# Changes to a nanobody against a Duganella ACT domain-containing protein

Target, an ACT domain-containing protein from Duganella: MKPTEKSYRFCLEPDAPIATLEQVLAIVRRLDLDLQALRTTATPGGVEVLLRLASMEPEPLTLCRMRLHNLVGVLPIRESQV

Starting nanobody (VHH), numbered sequentially: QVQLAESGGGLVQPGGSLRLSCSASGGTDGIYLMGWYRQAPGKQRELVASILISPSGKTNYADSVKGRFTISRDNVEKRVYLEMNNLKPEDTAVYYCNAYEVGVEYWGQGTQVTVSS

The target site combined strand residues (Arg9 to Cys11, Glu48 to Leu50, Arg78) with loop residues (Glu13 to Asp15, Thr43 to Gly45, Leu75). All structures and effects on binding came from computation, with no experiment behind them.

Each trial was built on the best design so far and compared with it. Changed residues are the binder's, and their contact partners are the target's.

## Trial 1: D29S and S56Y

Asp29 in CDR1 only grazed Pro76, while Ser56 in CDR2 hydrogen-bonded to Glu13. With D29S and S56Y, predicted binding suffered. The variant could not be placed reliably, perhaps because tyrosine held its hydroxyl too far out to replace serine's, although neither change was tried alone.

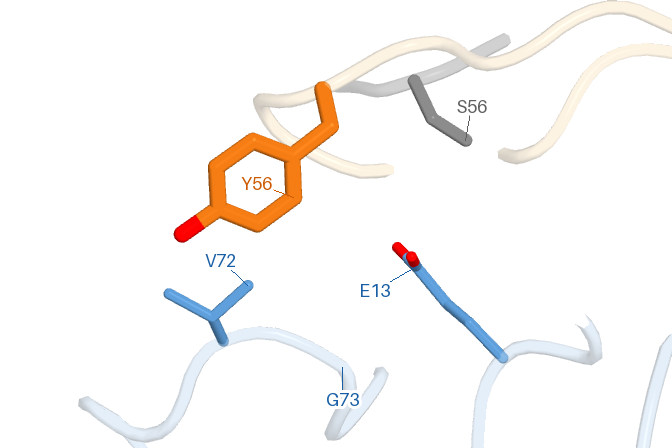
S56Y near target Glu13, Val72 and Gly73, with the old side chain gray, the new one orange and target residues blue. Only one of the repeated predictions is pictured each time, with dashes for its possible hydrogen bonds; a bond that most other predictions lack is treated as absent in the text.

## Trial 2: Y100R

Tyr100 in CDR3 rested against Pro44. Y100R barely moved predicted binding, and the starting design was retained. Arginine touched Thr43 and formed a salt bridge with Glu48, which may have just offset the lost ring contact.

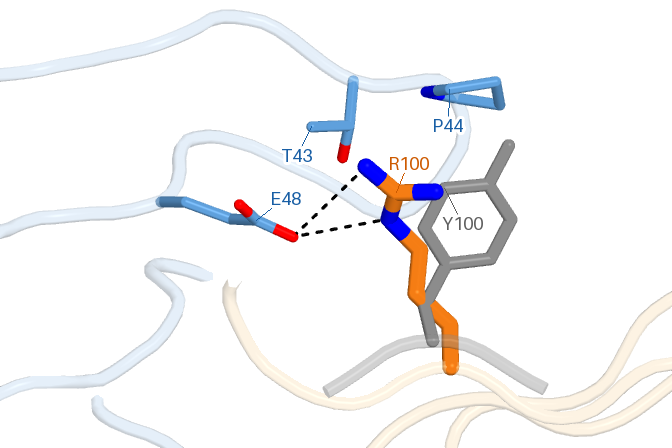
Y100R with target Thr43, Pro44 and Glu48.

## Trial 3: D29M, L33T, L52I and E101R

Asp29 brushed Pro76, Leu33 (CDR1) lay against Pro44 and Gly45, Leu52 (CDR2) touched Glu13, Pro14 and Gly45, and Glu101 (CDR3) paired with Arg78. Together, D29M, L33T, L52I and E101R compromised predicted affinity. No dependable binding mode emerged. Putting a positive charge opposite Arg78 was one plausible cause.

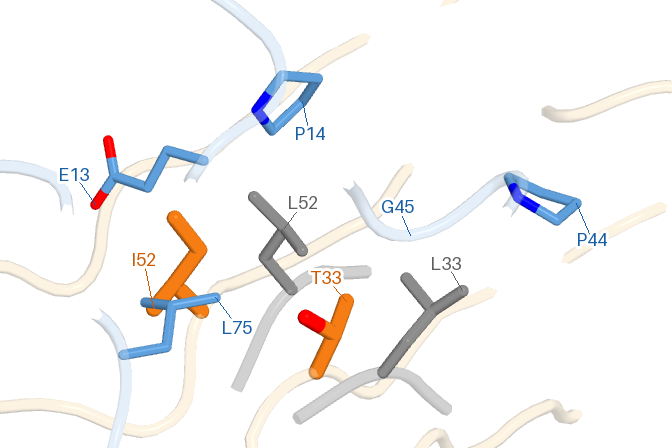
L52I and L33T near target Glu13, Pro14, Pro44 and Gly45.

## Trial 4: G103R

Gly103 in CDR3 made a backbone hydrogen bond to Glu48. With G103R, modelled binding got worse, and the complex became uncertain. Despite the acidic partner, the loop may have needed glycine's small size or backbone freedom.

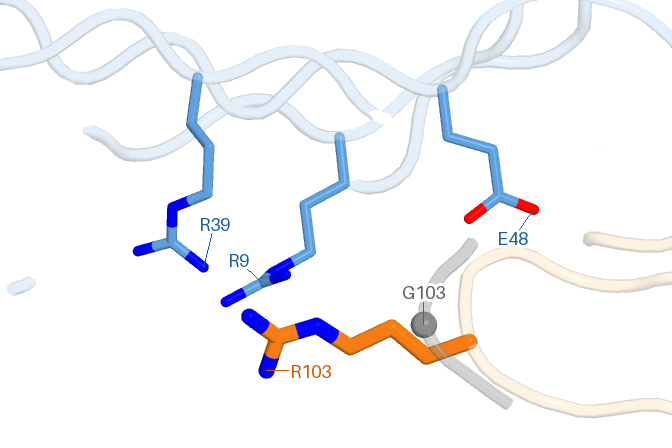
G103R near target Arg9, Arg39 and Glu48.

## Trial 5: Y32T, S54H, E101D and G103K

Tyr32 in CDR1 touched Cys11, Gly45, Glu48 and Leu75 and hydrogen-bonded to Thr43 and Glu48. Ser54 (CDR2) bonded to Glu13, Glu101 to Arg78 and Gly103 to Glu48. Introducing Y32T, S54H, E101D and G103K lowered predicted binding and left the placement unresolved. Threonine probably could not span tyrosine's partners, but all four changes were suspects.

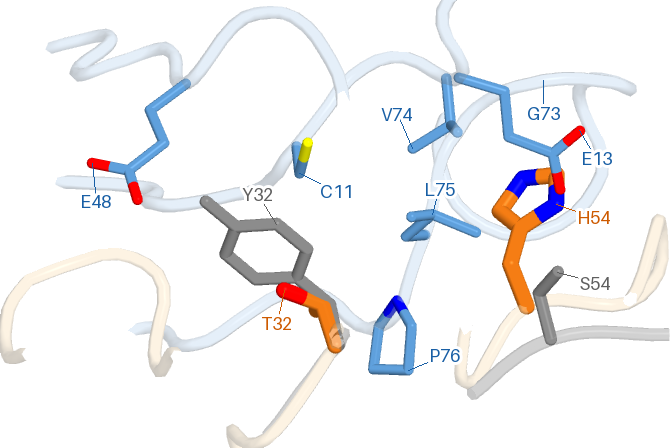
Y32T and S54H overlaid on the earlier pose, near target Cys11, Glu13, Glu48 and Leu75.

## Trial 6: L33F and V102T

Leu33 met Pro44 and Gly45, and Val102 in CDR3 sat against Arg9, Phe10 and Glu48. Under L33F and V102T, computed binding declined, with no trustworthy pose. Threonine's hydroxyl may have suited that strand surface less well than valine's methyl group, though its effect was not isolated.

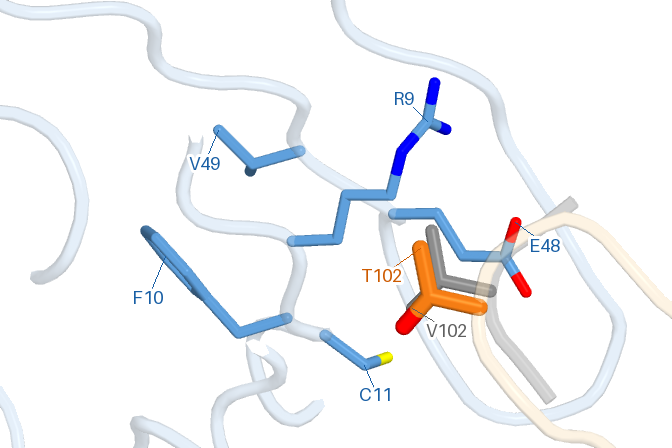
V102T near target Arg9, Phe10 and Glu48.

## Trial 7: Y32K, L52T, E101W and G103K

Tyr32 reached from Cys11 to Glu48, Leu52 covered Glu13, Pro14 and Gly45, Glu101 paired with Arg78, and Gly103 bonded to Glu48. Y32K, L52T, E101W and G103K pushed predicted binding downward. The model found no firm arrangement, possibly because all three CDRs were disturbed at once.

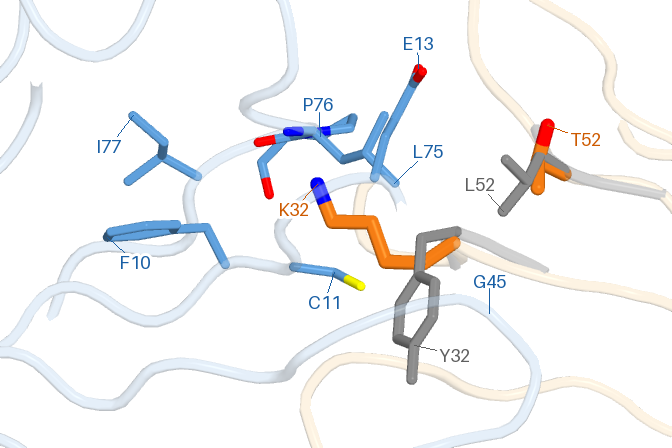
Y32K and L52T overlaid on the earlier pose, near target Cys11, Glu13, Gly45 and Leu75.

## Trial 8: S54Y

Ser54 formed a hydrogen bond with Glu13. The S54Y change reduced expected affinity, and the binder's position became doubtful. A short polar side chain probably fitted beside this carboxylate better than a bulky ring.

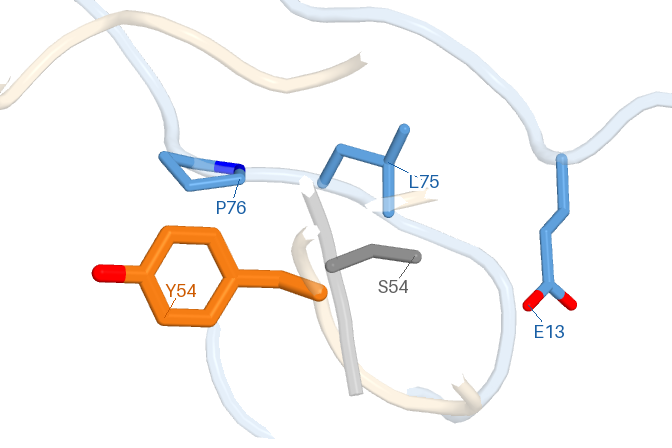
S54Y near target Glu13, Leu75 and Pro76.

## Trial 9: L52Y

Leu52 contacted Glu13, Pro14 and Gly45. With L52Y, predicted binding got better, and this became the best design so far.

Tyrosine lay against Pro14 and Leu75. The binder's Pro55 gained contact with target Val72, and its Tyr100 with target Gly45. Binder Tyr32 exchanged its Glu48 contacts and Thr43 hydrogen bond for a bond to the Gly45 backbone. The gain may have reflected this wider resettling as much as the ring itself.

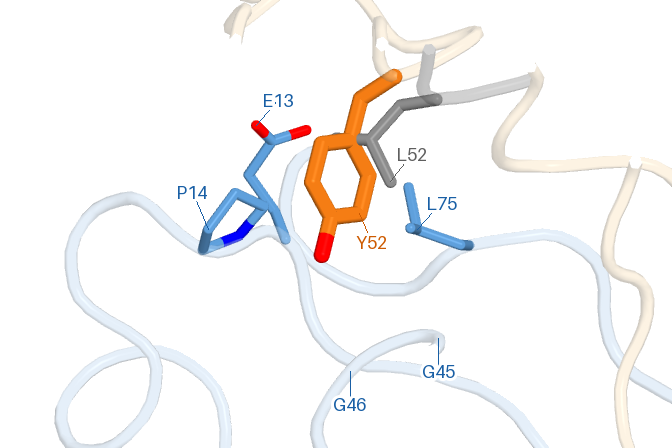
L52Y with target Glu13, Pro14, Gly45 and Leu75.

## Trial 10: L33F and V102W

Leu33 now touched Gly45, while Val102 met Arg9 and Phe10 and bonded through its backbone to Arg78. Introducing L33F and V102W sharply lowered predicted binding, and no credible complex formed. Two larger side chains may not have fitted the arrangement adopted with binder Tyr52.

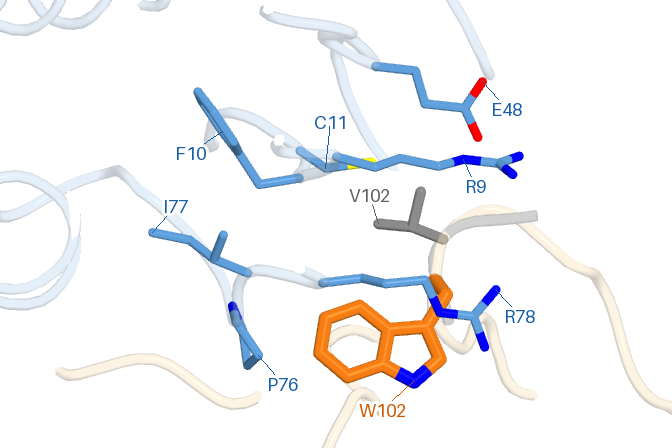
V102W near target Arg9, Phe10, Glu48 and Arg78.

## Trial 11: Y52H and Y100F

Tyr52 leaned on Pro14 and Leu75, and Tyr100 on Pro44 and Gly45. With Y52H and Y100F, modelled binding suffered badly, leaving the pose unsettled. Histidine might have covered the nonpolar pair less well, and the earlier contacts showed no role for the hydroxyl lost at position 100.

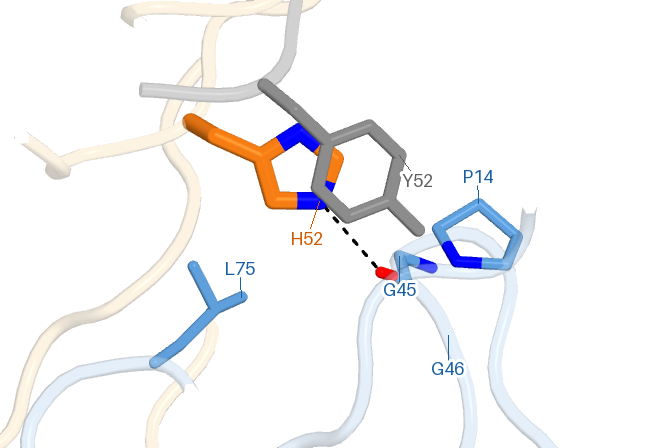
Y52H near target Pro14, Gly45 and Leu75.

## Trial 12: Y52K and G103L

Tyr52 touched Pro14 and Leu75, and the Gly103 backbone bonded to Glu48. Y52K and G103L drove predicted binding steeply downward, without a reliable placement. Either a charge beside nonpolar residues or the loss of glycine could have been responsible.

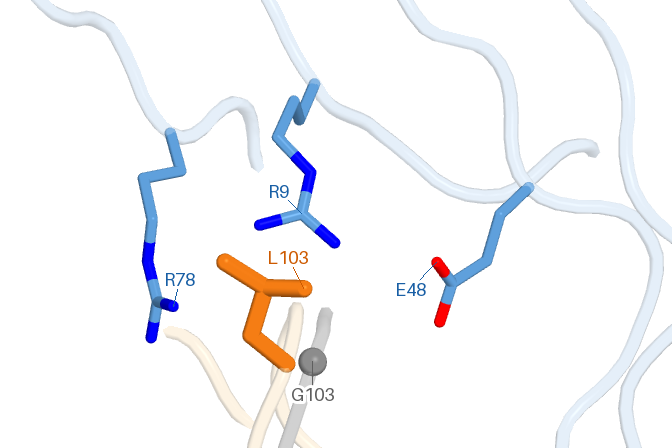
G103L overlaid on the earlier pose, near target Arg9, Glu48 and Arg78.

## Trial 13: Y52V, K58L, Y100R and V102W

Tyr52 contacted Pro14 and Leu75, while Lys58 (CDR2) touched Pro14 and formed a salt bridge with Asp15. Tyr100 met Pro44 and Gly45, and Val102 met Arg9, Phe10 and, through its backbone, Arg78. Y52V, K58L, Y100R and V102W boosted predicted affinity, and all four were carried forward.

Val52 kept Pro14, and Leu58 stretched along Glu13 to Asp15. Arg100 touched Thr43 and paired with Glu48. Trp102 covered Arg9, Phe10 and Glu48 to Leu50, and hydrogen-bonded to the Val49 backbone. Binder Tyr32 returned to its original contacts, while binder Pro55 left target Val72.

Tryptophan's broad ring and hydrogen bond plausibly suited the strands. However, it had also been part of the loss in trial 10, so any benefit seemed to depend on its neighbors.

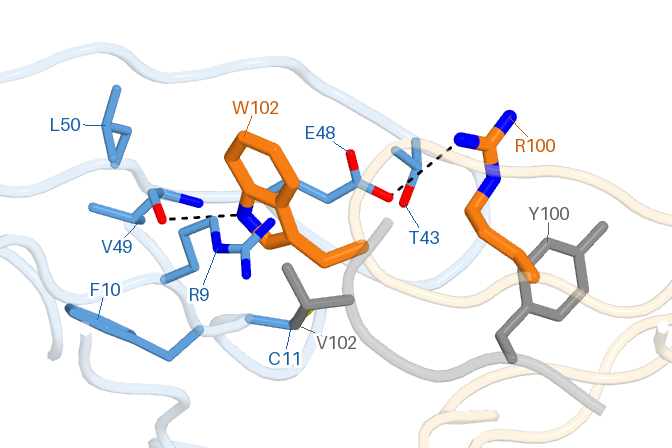
V102W and Y100R with target Arg9, Phe10, Thr43, Glu48, Val49 and Leu50.

## Trial 14: S54V and W102F

Ser54 bonded to Glu13, and Trp102 covered the strands and bonded to Val49. With S54V and W102F, computed binding got much worse, and no convincing pose remained. Both replacements removed a side-chain hydrogen-bond donor, a likely cost.

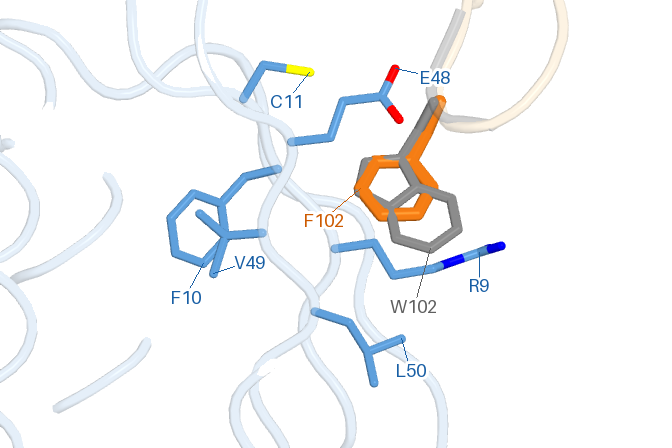
W102F near target Arg9, Phe10, Val49 and Leu50.

## Trial 15: R100L and W102F

Arg100 touched Thr43 and paired with Glu48, while Trp102 lay across the strands. Introducing R100L and W102F greatly weakened predicted binding and made the complex unreliable. Leucine could not form the salt bridge, and a second loss involving Phe102 suggested, without isolating it, that tryptophan mattered.

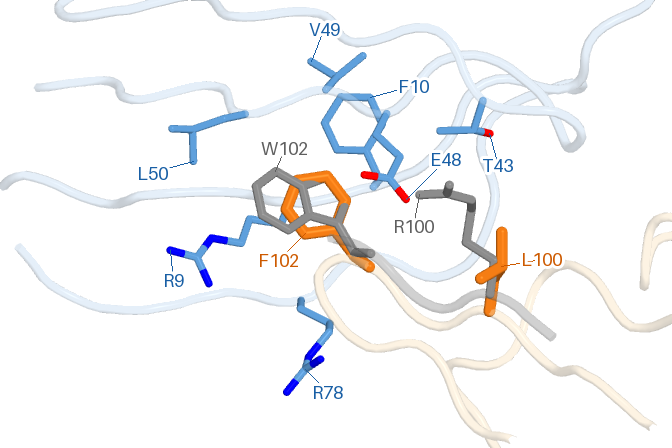
W102F and R100L near target Phe10, Thr43, Glu48 and Val49.

## Trial 16: V52F

Val52 touched only Pro14. With V52F, predicted binding fell heavily, and the binder could not be positioned with confidence. Because tyrosine had helped here earlier, size alone was no explanation. The intervening changes may have left less room for a ring, or tyrosine's hydroxyl may have mattered.

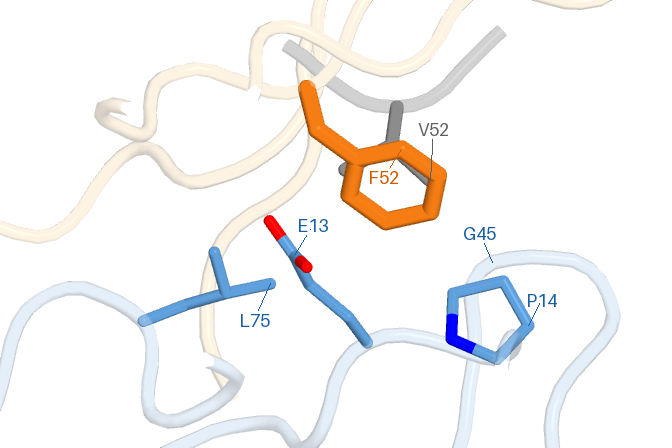
V52F near target Glu13, Pro14, Gly45 and Leu75.

## Trial 17: G30D and L33F

Gly30 in CDR1 had no stable partner, and Leu33 rested on Pro44 and Gly45. G30D and L33F pushed predicted binding upward, and both were kept.

Asp30 formed a salt bridge with Arg78, while Phe33 retained leucine's partners. The new charge pair was an attractive explanation, since L33F had featured in two earlier losses, but neither change was tested separately.

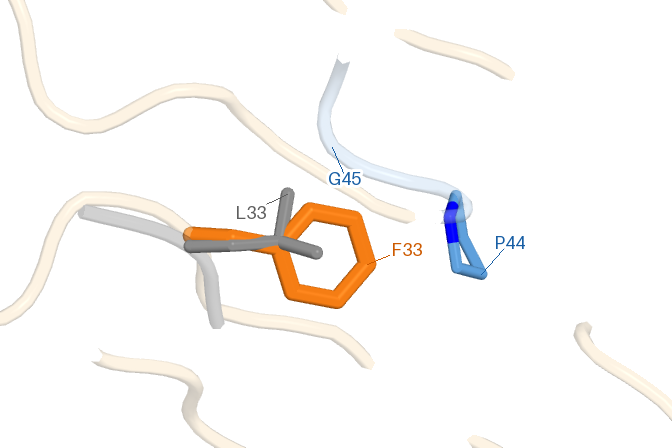
L33F with target Pro44 and Gly45.

## Trial 18: D30T, Y32N, F33Y and R100F

Asp30 paired with Arg78, Tyr32 held its original contacts, Phe33 met Pro44 and Gly45, and Arg100 now lay against Thr43 and Pro44. D30T, Y32N, F33Y and R100F severely compromised predicted affinity, leaving no secure binding mode. Losing the salt bridge and the well-connected tyrosine ring probably contributed.

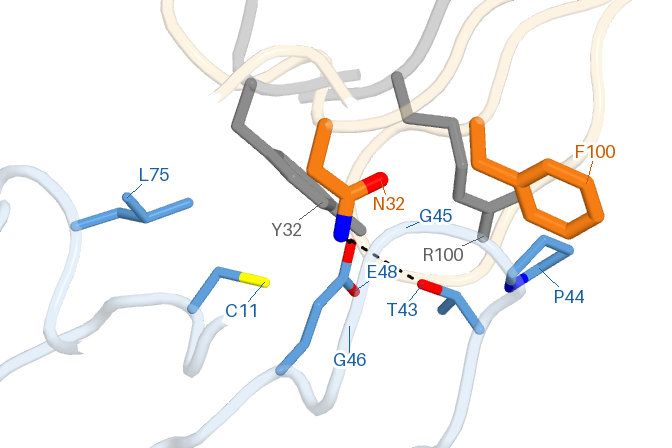
Y32N and R100F near target Cys11, Thr43, Pro44 and Glu48.

## The final design and the target's preferences

The best design overall came from trial 17 and carried G30D, L33F, L52V, K58L, Y100R and V102W. It was predicted to bind far better than the start, with moderate confidence in its interface.

Final sequence: QVQLAESGGGLVQPGGSLRLSCSASGGTDDIYFMGWYRQAPGKQRELVASIVISPSGLTNYADSVKGRFTISRDNVEKRVYLEMNNLKPEDTAVYYCNAREWGVEYWGQGTQVTVSS

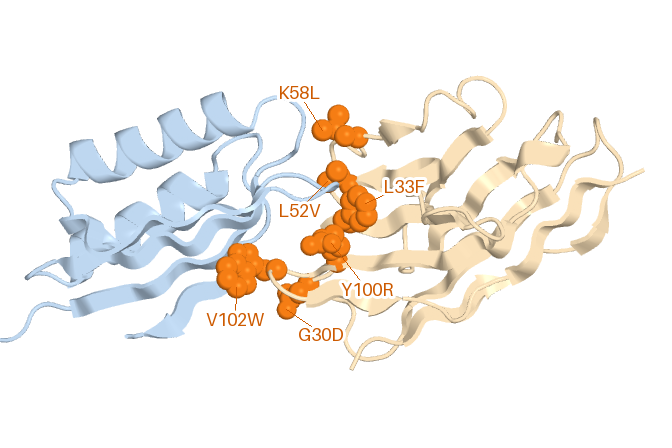
The final complex, with the target pale blue, the binder pale orange and side chains differing from the start as orange spheres.

In CDR1, the predictions favored an acid at position 30 facing target Arg78, Tyr32 combining ring contacts with hydrogen bonds to target Thr43 and Glu48, and a nonpolar residue at 33 against target Pro44 and Gly45.

In CDR2, they favored serines at 54 and 56 beside target Glu13, with Val52 and Leu58 around target Pro14. In CDR3, they favored Trp102 across the target strands and Gly103 bonding to target Glu48. Arg100 fitted beside target Thr43 but had been neutral alone.

Most of these preferences rested on combined changes. The clearest things to avoid, each predicted to weaken binding by itself, were arginine at 103, tyrosine at 54 and, in the later design, phenylalanine at 52.